Antibody Fv substitutions against the UPF0235 protein CRD36_13150

Target, CRD36_13150 from Alphaproteobacteria (possibly a single domain): MPLTPQEKGVRLAIRLTPKASKNGFGAVEQTADGGAQVKAYVTTVPEDGKANKSLIKLLSKALKIPASQISVASGQTNRNKQILFDGAPDELMRRLGHWIEDLTP

Starting Fv: VH: EVQLVQSGAEVKEPGSSVKVSCKASGGNFRRRAFSWVRQAPGQGLEWMGVIDLKKRTTNYAQKFQGRVTITADESTTTVYMELSSLRSDDTALYYCARQFSFYNSKGQLVILLDPWGQGTLVTVSS VL: AIRMTQSPSSLSASVGDRVTITCRASQSIGTSLNWYQQKPGKAPKVLIYGVTSLDSGVPSRFSGSGSGTDFTLTISRLQPEDFATYYCQQDKSTELSFGGGTKVEIK

Computed backbone of the complex, before any changes:
């Protein structure tokens, strides 16, 4: 499960690949520690936080959640990131869960 | 997002069968599940069964086992419900609905029917 | 199959009233209970999920409580738009089932 509920939001585990051929999302993949993460792709370079900004815009568009409610909670310079969505945890778990269901080919 | 559009009203003779269609649009049809629920005039909701396209399974309410068949056509993104050996008390409004499962903030699996089609009236007359 | 029993089957109330609807399961379902609202001529819509969680856009006058076998939907100050039939639905079993419904009529 790549989603972790928090008191005032939800964290999403992402594996980000910058300099990809296109923007988008891949399948949920299992990690060696038994966790899970969503694969994400951005065409932007990884330098100066550009890939992180592109990831937030991509998530905002895909989930119809204002970019101001989306932040990188950890892994600012790491391909493995924790993304924080601010808001009601139950509703975010529902919305992100719906989105994740549609990602898997 | 997900939209469900059902086939039109039908009038059927006792002993016959009816096949109602539900056209789904939006998102990934092959990863979804769809339930059928009926509502007799002035009565409550009665869950009939589900097709899970991800798992490639069907599950029917015990009351309808043996009379109901739920199928899907991926090429047309359409789900079907066929009810056989119709009788007058099968007169009802038949709904399709997307069955959606997710984990809430407490880690509980929640199963909802959302969205619903507009309903298809099936009248069984003598 | 898990049988769900709602009471009352119908009620009449005035705008501003507190309305309480109960749902009882034939066996313990923990917190595996959802509520739907159906207005005349419309398909049902999700109102509350997991006993207490309001669906998006549902006013805060709606609340749910309970666990195990006994559950309650409350409307704290009934409004004209709350004239509808309300259904509980268990999701403990993969064979889903609904309560018989409670029709709320404005007096």
């Amino acid at each position: 499960m790549p989603l972790t509920p928090q008191e005032k939001g939800v964290r999403l585990a992402i594996r980000l690949t910058p300099k990809a051929s296109k923007n988008g999302f891949g399948a949920v993949e299992q990690t060696a520690d038994g966790g899970a993460q969503v694969k994400a792709y951005v065409t932007t370079v990884p330098e100066d936080g550009k890939a992180n900004k592109s990831l937030i815009k991509l998530l905002s568009k895909a989930l119809k959640i204002p970019a101001s409610q989306i932040s990188v909670a950890s892994g600012q310079t790491n391909r493995n990131k924790q993304i924080l969505f601010d808001g009601a945890p139950d509703e975010l778990m529902r919305r992100l869960g719906h989105w994740i269901e549609d990602l898997t080919p | 997002e997900v939209q469900l559009v059902q086939s039109g009203a039908e009038v059927k003779e006792p002993g016959s069968s009816v096949k109602v269609s539900c056209k789904a649009s939006g998102g990934n049809f092959r990863r979804r599940a769809f339930s059928w629920v009926r509502q007799a005039p002035g009565q409550g909701l009665e869950w009939m069964g589900v097709i899970d396209l991800k798992k490639r399974t069907t599950n029917y309410a015990q009351k309808f086992q043996g009379r109901v068949t739920i199928t899907a056509d991926e090429s047309t993104t359409t789900v079907y419900m066929e009810l056989s050996s119709l009788r007058s008390d099968d007169t009802a409004l038949y709904y399709c609905a997307r069955q959606f499962s997710f984990y809430n903030s407490k880690g509980q699996l929640v199963i909802l029917l959302d969205p619903w089609g507009q309903g298809t009236l099936v009248t069984v007359s003598s | 199959a898990i049988r769900m029993t709602q009471s009352p089957s119908s009620l009449s109330a005035s705008v501003g009233d507190r309305v309480t609807i109960t749902c009882r399961a034939s066996q313990s379902i923990g917190t595996s209970l959802n509520w739907y609202q159906q207005k005349p001529g419309k398909a049902p819509k999700v109102l509350i999920y997991g006993v207490t969680s309001l669906d998006s856009g549902v006013p805060s006058r709606f609340s749910g409580s309970g666990s195990g076998t006994d559950f309650t939907l409350t409307i704290s100050r009934l409004q004209p738009e709350d004239f509808a039939t309300y259904y509980c639905q268990q999701d403990k079993s993969t064979e889903l089932s609904f309560g018989g419904g409670t029709k709320v009529e404005i007096k």

The site is a helical stretch from Pro89 to Asp102, with nearby loop residues at the target's two ends. It is largely acidic (Asp90, Glu91, Glu101, Asp102), with Arg94 and His98 in the middle. Binder residues carry H: or L: for the heavy or light chain and are numbered sequentially along each; target residues have no prefix. All structures and outcomes here are model predictions, and none comes from an experiment. Each step modifies the reference, the best design so far, and is compared with it.

Step 1. H:R98G + H:L112I + L:S53G. H:Arg98 in CDR-H3 hydrogen-bonds to His98 and forms a salt bridge with Glu101, H:Leu112 grazes Arg94, and L:Ser53 in CDR-L2 hydrogen-bonds to Asp90. The modelled interface deteriorates, and the starting design remains the reference. The glycines give up those polar bonds, which is the likely cost. H:Ile112 and H:Phe100 now rest against Arg94, and H:Arg31 and H:Lys54 pair with Glu101, but these gains do not compensate.

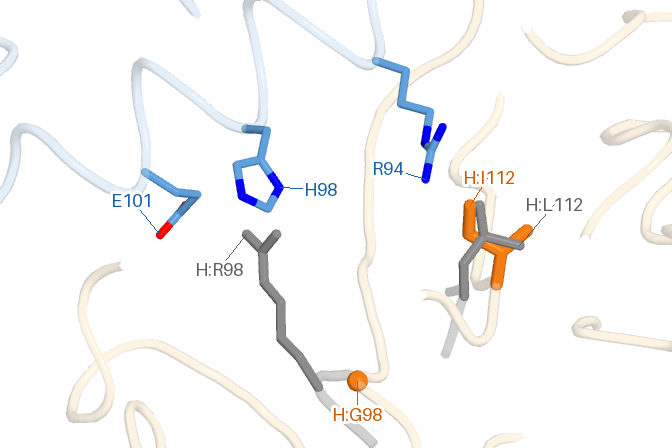
H:R98G and H:L112I near Arg94, His98 and Glu101, with old side chains gray, new ones orange and target residues blue. These views use one predicted model apiece and draw its polar contacts as dashes; some don't hold up in repeat predictions, and the text doesn't count them.

Step 2. H:R31V + H:R98Q + H:F102L. H:Arg31 in CDR-H1 lies against Thr104, H:Arg98 holds His98 and Glu101, and H:Phe102 leans on Arg94. The variant is far inferior by the score. It cannot be placed reliably on the target, so its contacts are unknown. Removing positive charge from an acidic site and an aromatic ring from beside Arg94 could each contribute.

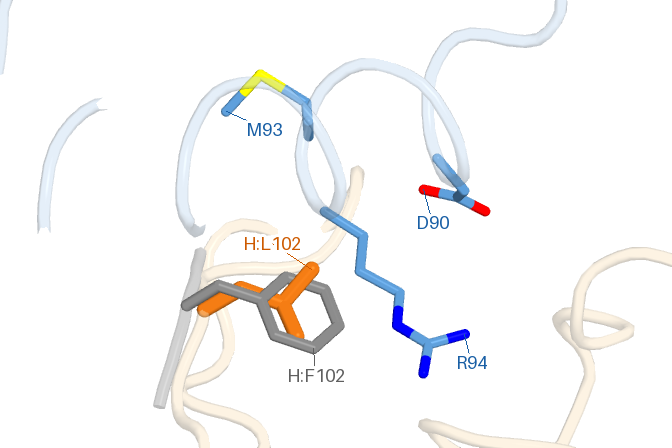
H:F102L near Asp90, Met93 and Arg94, with the variant overlaid on the reference pose.

Step 3. H:G27P + H:Y103K + H:S105Y. H:Gly27 brushes Asp102; in CDR-H3, H:Tyr103 covers Met1, while H:Ser105 sits against Pro89 and hydrogen-bonds to Asp90. This is expected to be a much weaker binder, and its binding mode is uncertain. Proline may distort CDR-H1, lysine is a poor substitute for a ring against methionine, and tyrosine may be too bulky beside Asp90.

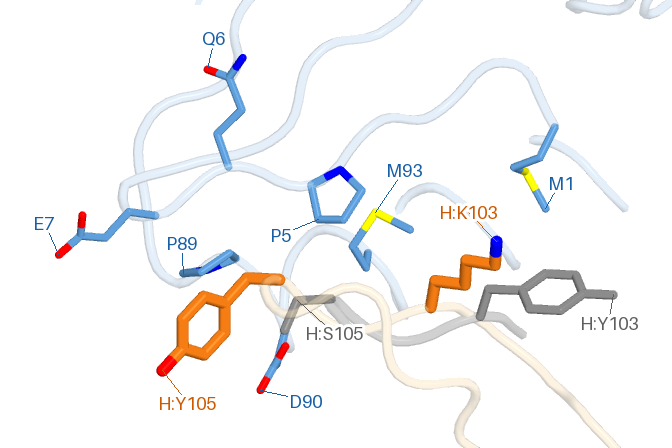
H:S105Y and H:Y103K with surrounding target residues, including Met1, Pro89 and Asp90.

Step 4. H:S105G + H:G107I. H:Ser105 touches Pro89 and binds Asp90 through both backbone and side chain, while H:Gly107 has no stable contact. The modelled interface improves, and this design becomes the reference. H:Gly105 keeps the backbone hydrogen bond to Asp90, and H:Ile107 reaches Pro5 on a target strand. The new nonpolar contact plausibly outweighs the lost hydroxyl, though glycine may also help the loop turn.

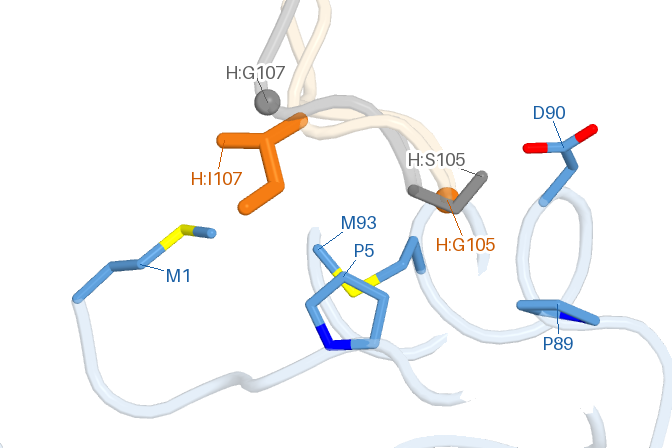
H:S105G and H:G107I near Pro5, Pro89 and Asp90.

Step 5. H:R30S + H:T58I + L:K92Y. These positions, in CDR-H1, CDR-H2 and CDR-L3 respectively, make no lasting contact with the target. By the score the result is far inferior, and no dependable pose emerges. Direct contacts do not explain this; altered loop shape or reduced positive charge might.

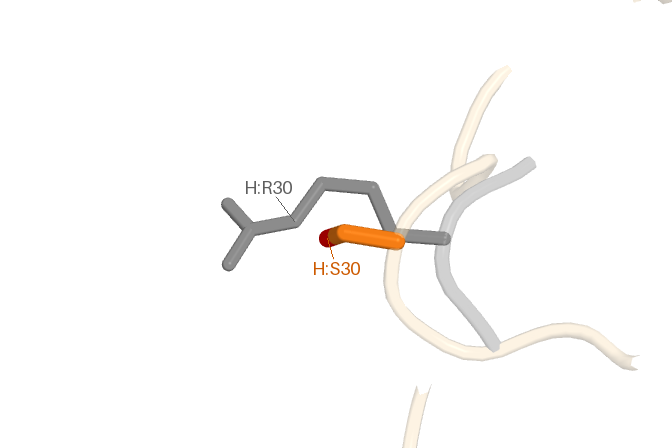
H:R30S, with no target residue near enough to draw.

Step 6. H:N28L + L:S53Y. H:Asn28 in CDR-H1 makes backbone-mediated hydrogen bonds with Asp102 and Thr104, and L:Ser53 bonds to Asp90. The modelled interface deteriorates sharply, leaving the Fv without a well-defined position. Leucine has no amide to offer the target backbone, and tyrosine probably cannot put its hydroxyl where serine does.

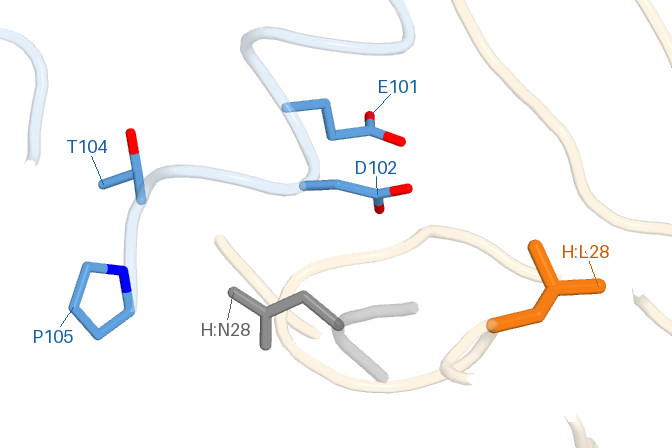
H:N28L near Asp102 and Thr104, with the variant superposed on the reference pose.

Step 7. H:N104D + L:Y49R. H:Asn104 lightly touches Pro5, Asp90 and Met93. The framework residue L:Tyr49 lies against Asp90 and Arg94 and hydrogen-bonds to Glu91. A much weaker binder is expected, with no trustworthy pose. Each substitution risks repulsion, placing aspartate near Asp90 or arginine near Arg94, and the tyrosine ring is lost as well.

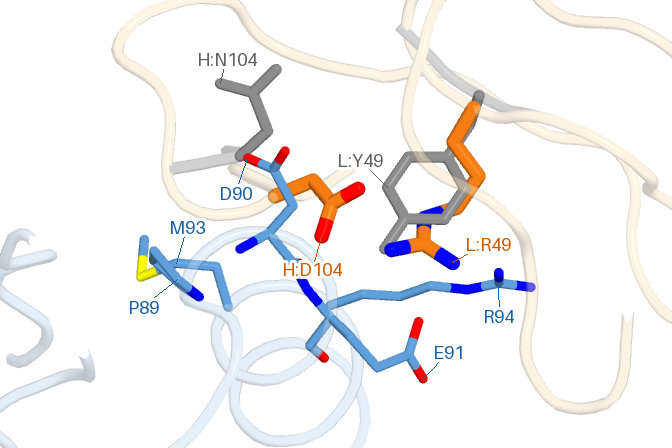
L:Y49R and H:N104D near Asp90, Glu91 and Arg94, with the variant overlaid on the reference pose.

Step 8. H:Q108E + H:I111T + L:D91S. H:Gln108 and H:Ile111 in CDR-H3 and L:Asp91 in CDR-L3 all lack persistent target contacts. The variant is superior by the score and takes over as the reference. The new residues make no stable contact either, so the gain has no direct explanation. Better support for the CDR-H3 conformation is one possibility.

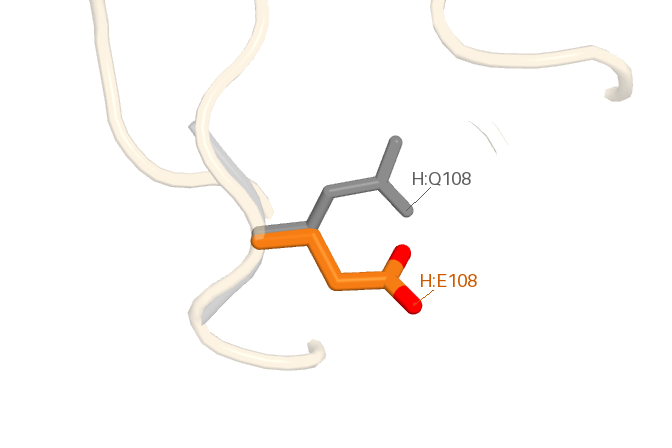
H:Q108E, with no target residue within drawing range.

Step 9. H:G105S + H:I107G + L:D55E. H:Gly105 binds Asp90 through its backbone, H:Ile107 rests on Pro5, and L:Asp55 in CDR-L2 forms a salt bridge with Arg94. The modelled interface deteriorates greatly. Serine regains its side-chain bond to Asp90 and L:Glu55 keeps the salt bridge, but the Pro5 contact disappears, as do the backbone-mediated bonds of H:Asn28 and L:Tyr49. This fits a useful role for H:Ile107, although the longer acid could also shift the Fv.

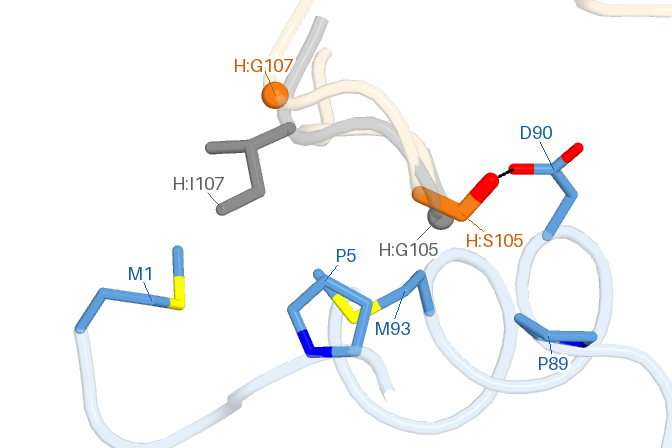
H:G105S and H:I107G near Pro5, Pro89 and Asp90.

Step 10. H:F100H + L:S53G. H:Phe100 in CDR-H3 spreads across Gly97, His98 and Glu101, and L:Ser53 hydrogen-bonds to Asp90. The design is expected to bind much more weakly. H:His100 retains only His98, and L:Gly53 hardly reaches Asp90. H:Arg98 loses its salt bridge and H:Asn28 its hydrogen bonds, despite new bonds from H:Arg31 and L:Thr52. The smaller, more polar ring probably covers the helix surface exposed at Gly97 less well, though the serine loss may share the blame.

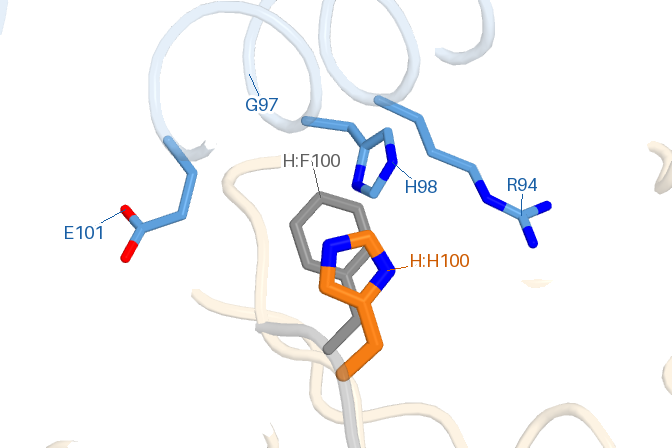
H:F100H near Gly97, His98 and Glu101.

Step 11. H:G27L + L:Y49D. H:Gly27 skims Asp102, while L:Tyr49 bonds to Glu91 and lies against Arg94. The score marks the variant as far inferior, and its placement is unresolved. Aspartate would bring negative charge toward Asp90 and Glu91 while removing the ring, and leucine may not suit the CDR-H1 backbone.

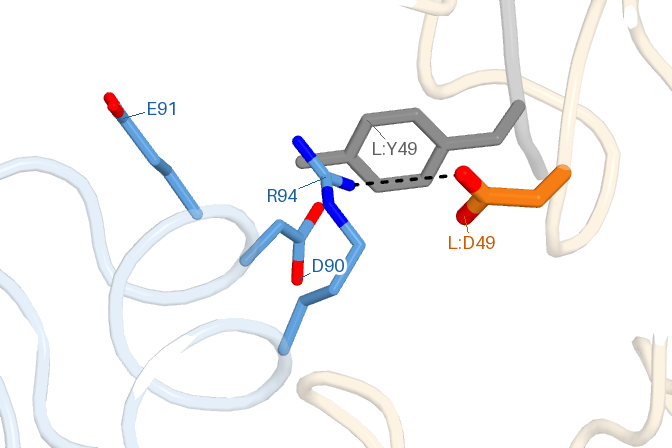
L:Y49D near Asp90, Glu91 and Arg94.

Step 12. H:N28Q + H:N104L. H:Asn28 links CDR-H1 to Asp102 and Thr104, and H:Asn104 sits at the fringe of Pro5, Asp90 and Met93. The modelled interface deteriorates severely, with no reliable arrangement of the complex. Glutamine keeps the amide but extends it, perhaps past its partner. H:Asn104 may instead matter for shaping CDR-H3, a role that neither leucine nor the earlier aspartate need preserve.

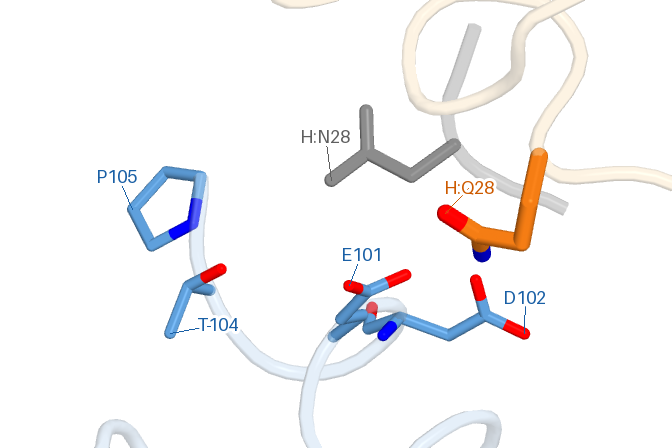
H:N28Q near Glu101, Asp102 and Thr104.

Step 13. H:I107L + L:K92Y. H:Ile107 contacts Pro5, and L:Lys92 has no steady partner on the target. The score is essentially unchanged, and the reference is kept. Leucine also rests on Pro5, suggesting that either aliphatic side chain serves. L:Tyr92 stays clear of the target, and L:Tyr49 loses its bond to the Glu91 backbone. Tolerance of L:K92Y here points toward the heavy-chain substitutions as the trouble in step 5.

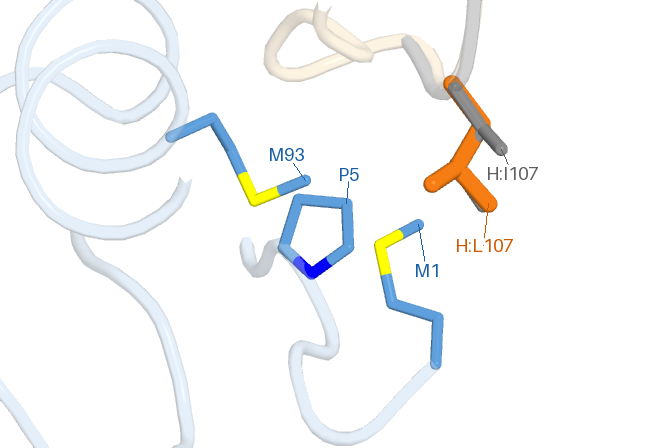
H:I107L near Met1, Pro5 and Met93.

Step 14. H:F102Y + H:L112P + L:D55N. All three surround Arg94: H:Phe102 lies against it, H:Leu112 grazes it, and L:Asp55 pairs with its charge. This variant is expected to be a far weaker binder. H:Tyr102 keeps the ring contact, but H:Pro112 and L:Asn55 lose touch with the target. The H:Asp114 salt bridge to Arg94 also goes, along with backbone-mediated bonds from H:Asn28 and L:Tyr49. Leaving Arg94 without acidic partners is a likely cause, possibly compounded by proline bending CDR-H3.

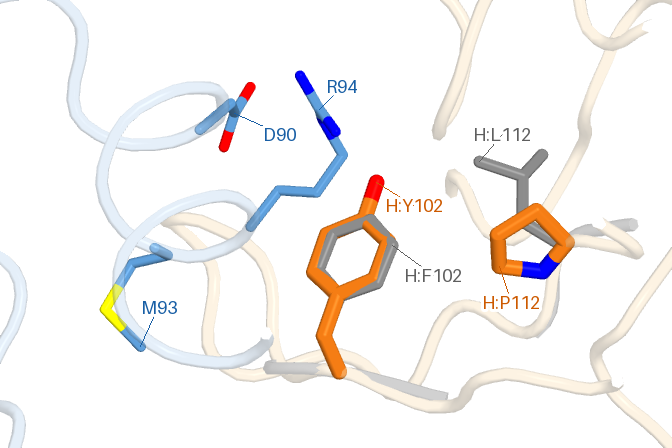
H:F102Y and H:L112P near Asp90, Met93 and Arg94.

Step 15. H:L112I + H:D114G. H:Leu112 makes glancing contact with Arg94, and H:Asp114, at the base of CDR-H3, forms a salt bridge with it. The result is inferior by the score. Isoleucine touches Arg94 as lightly as leucine does, whereas glycine makes no stable contact, so the missing salt bridge is the more probable cause.

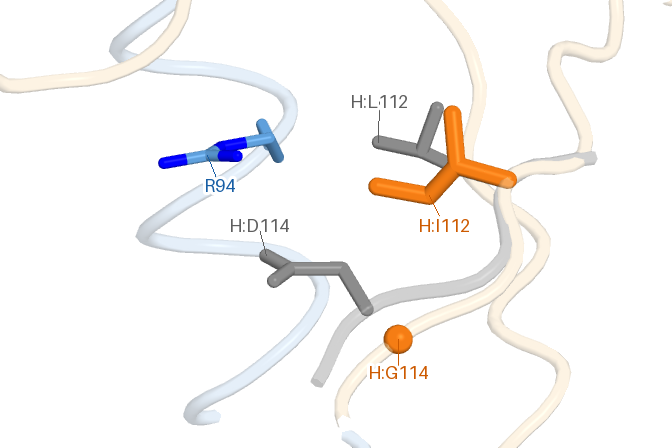
H:L112I and H:D114G beside Arg94.

Step 16. H:R30M + L:S53T. H:Arg30 just reaches Pro105 in this reference, and L:Ser53 hydrogen-bonds to Asp90. The modelled interface deteriorates. Threonine preserves that bond and adds packing against Asp90, while methionine makes no lasting contact. H:Asn28 and H:Arg31 find new hydrogen bonds, but the earlier backbone-mediated bonds of H:Asn28 and L:Tyr49 are lost. As in step 5, removing H:Arg30 may unsettle CDR-H1 or reduce attraction to the acidic site.

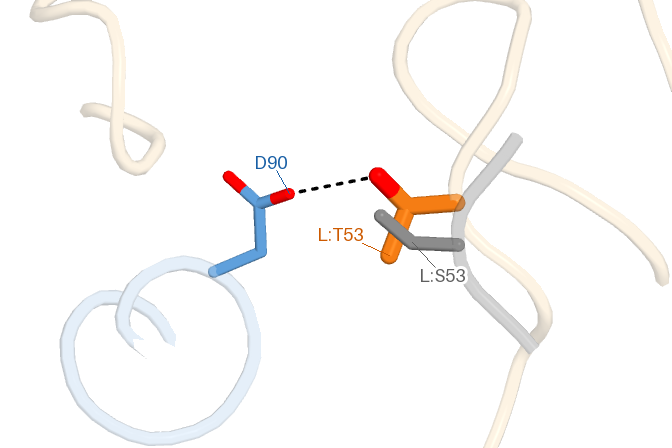
L:S53T beside Asp90.

Step 17. H:R31V + H:L112W. H:Arg31 rests against Thr104, and H:Leu112 lies at the edge of Arg94. Predicted binding is much weaker, and the complex has no well-supported pose. Valine lacks the reach and charge of arginine, and tryptophan may crowd the residues around Arg94. H:R31V also appears in step 2, but never alone.

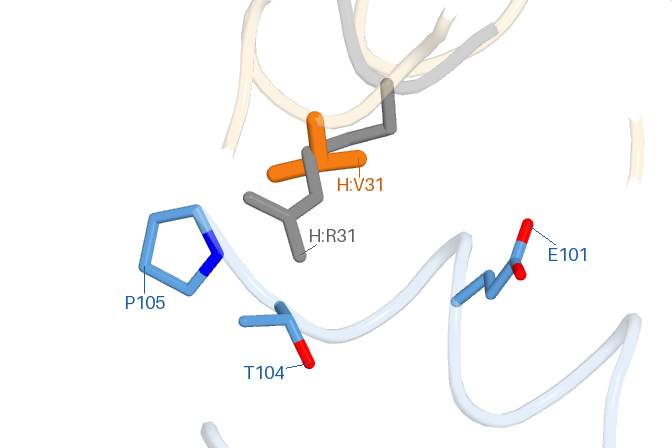
H:R31V near Glu101, Thr104 and Pro105.

The best design is the reference from step 8, carrying H:S105G + H:G107I + H:Q108E + H:I111T + L:D91S. It is far superior to the start by the score, and its interface is predicted with confidence.

Final Fv: VH: EVQLVQSGAEVKEPGSSVKVSCKASGGNFRRRAFSWVRQAPGQGLEWMGVIDLKKRTTNYAQKFQGRVTITADESTTTVYMELSSLRSDDTALYYCARQFSFYNGKIELVTLLDPWGQGTLVTVSS VL: AIRMTQSPSSLSASVGDRVTITCRASQSIGTSLNWYQQKPGKAPKVLIYGVTSLDSGVPSRFSGSGSGTDFTLTISRLQPEDFATYYCQQSKSTELSFGGGTKVEIK

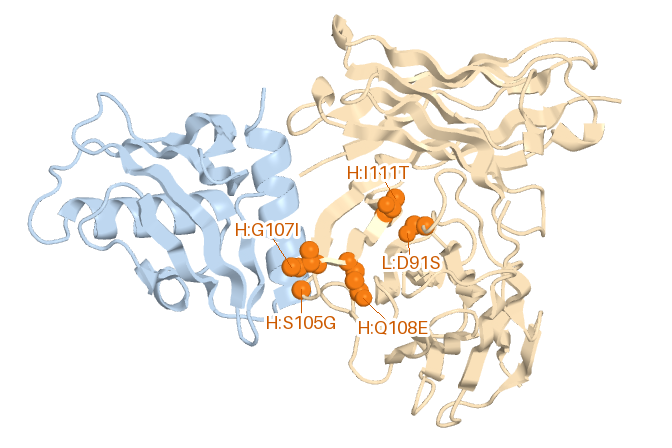
The final complex, with the target pale blue, the binder pale orange and side chains that differ from the start as orange spheres.

The predictions favor a binder that matches the charges along this helix, though every substitution comes in combination and individual roles remain inferences. Arg94 is best met by acids at H:114 and L:55, with the rings of H:Phe102 and L:Tyr49 alongside. Glu101 and Asp102 call for arginines at H:98 and H:32, and H:Phe100 covers Gly97 and His98. Asp90 takes hydrogen bonds from a small hydroxyl at L:53 and the backbone of H:Gly105, while Glu91 bonds to L:Tyr49.

At the edges, the models favor asparagine at H:28 for Asp102 and Thr104, arginines at H:30 and H:31, tyrosine at H:103 against Met1, and isoleucine or leucine at H:107 against Pro5. They disfavor combinations that remove the salt bridges, put a charge at L:49, shrink H:Phe100, replace H:Gly27, H:Asn28 or H:Asn104, or introduce a bulky ring at L:53, H:105 or H:112. Loop positions without target contacts also deserve attention, since changing them can move the prediction in either direction.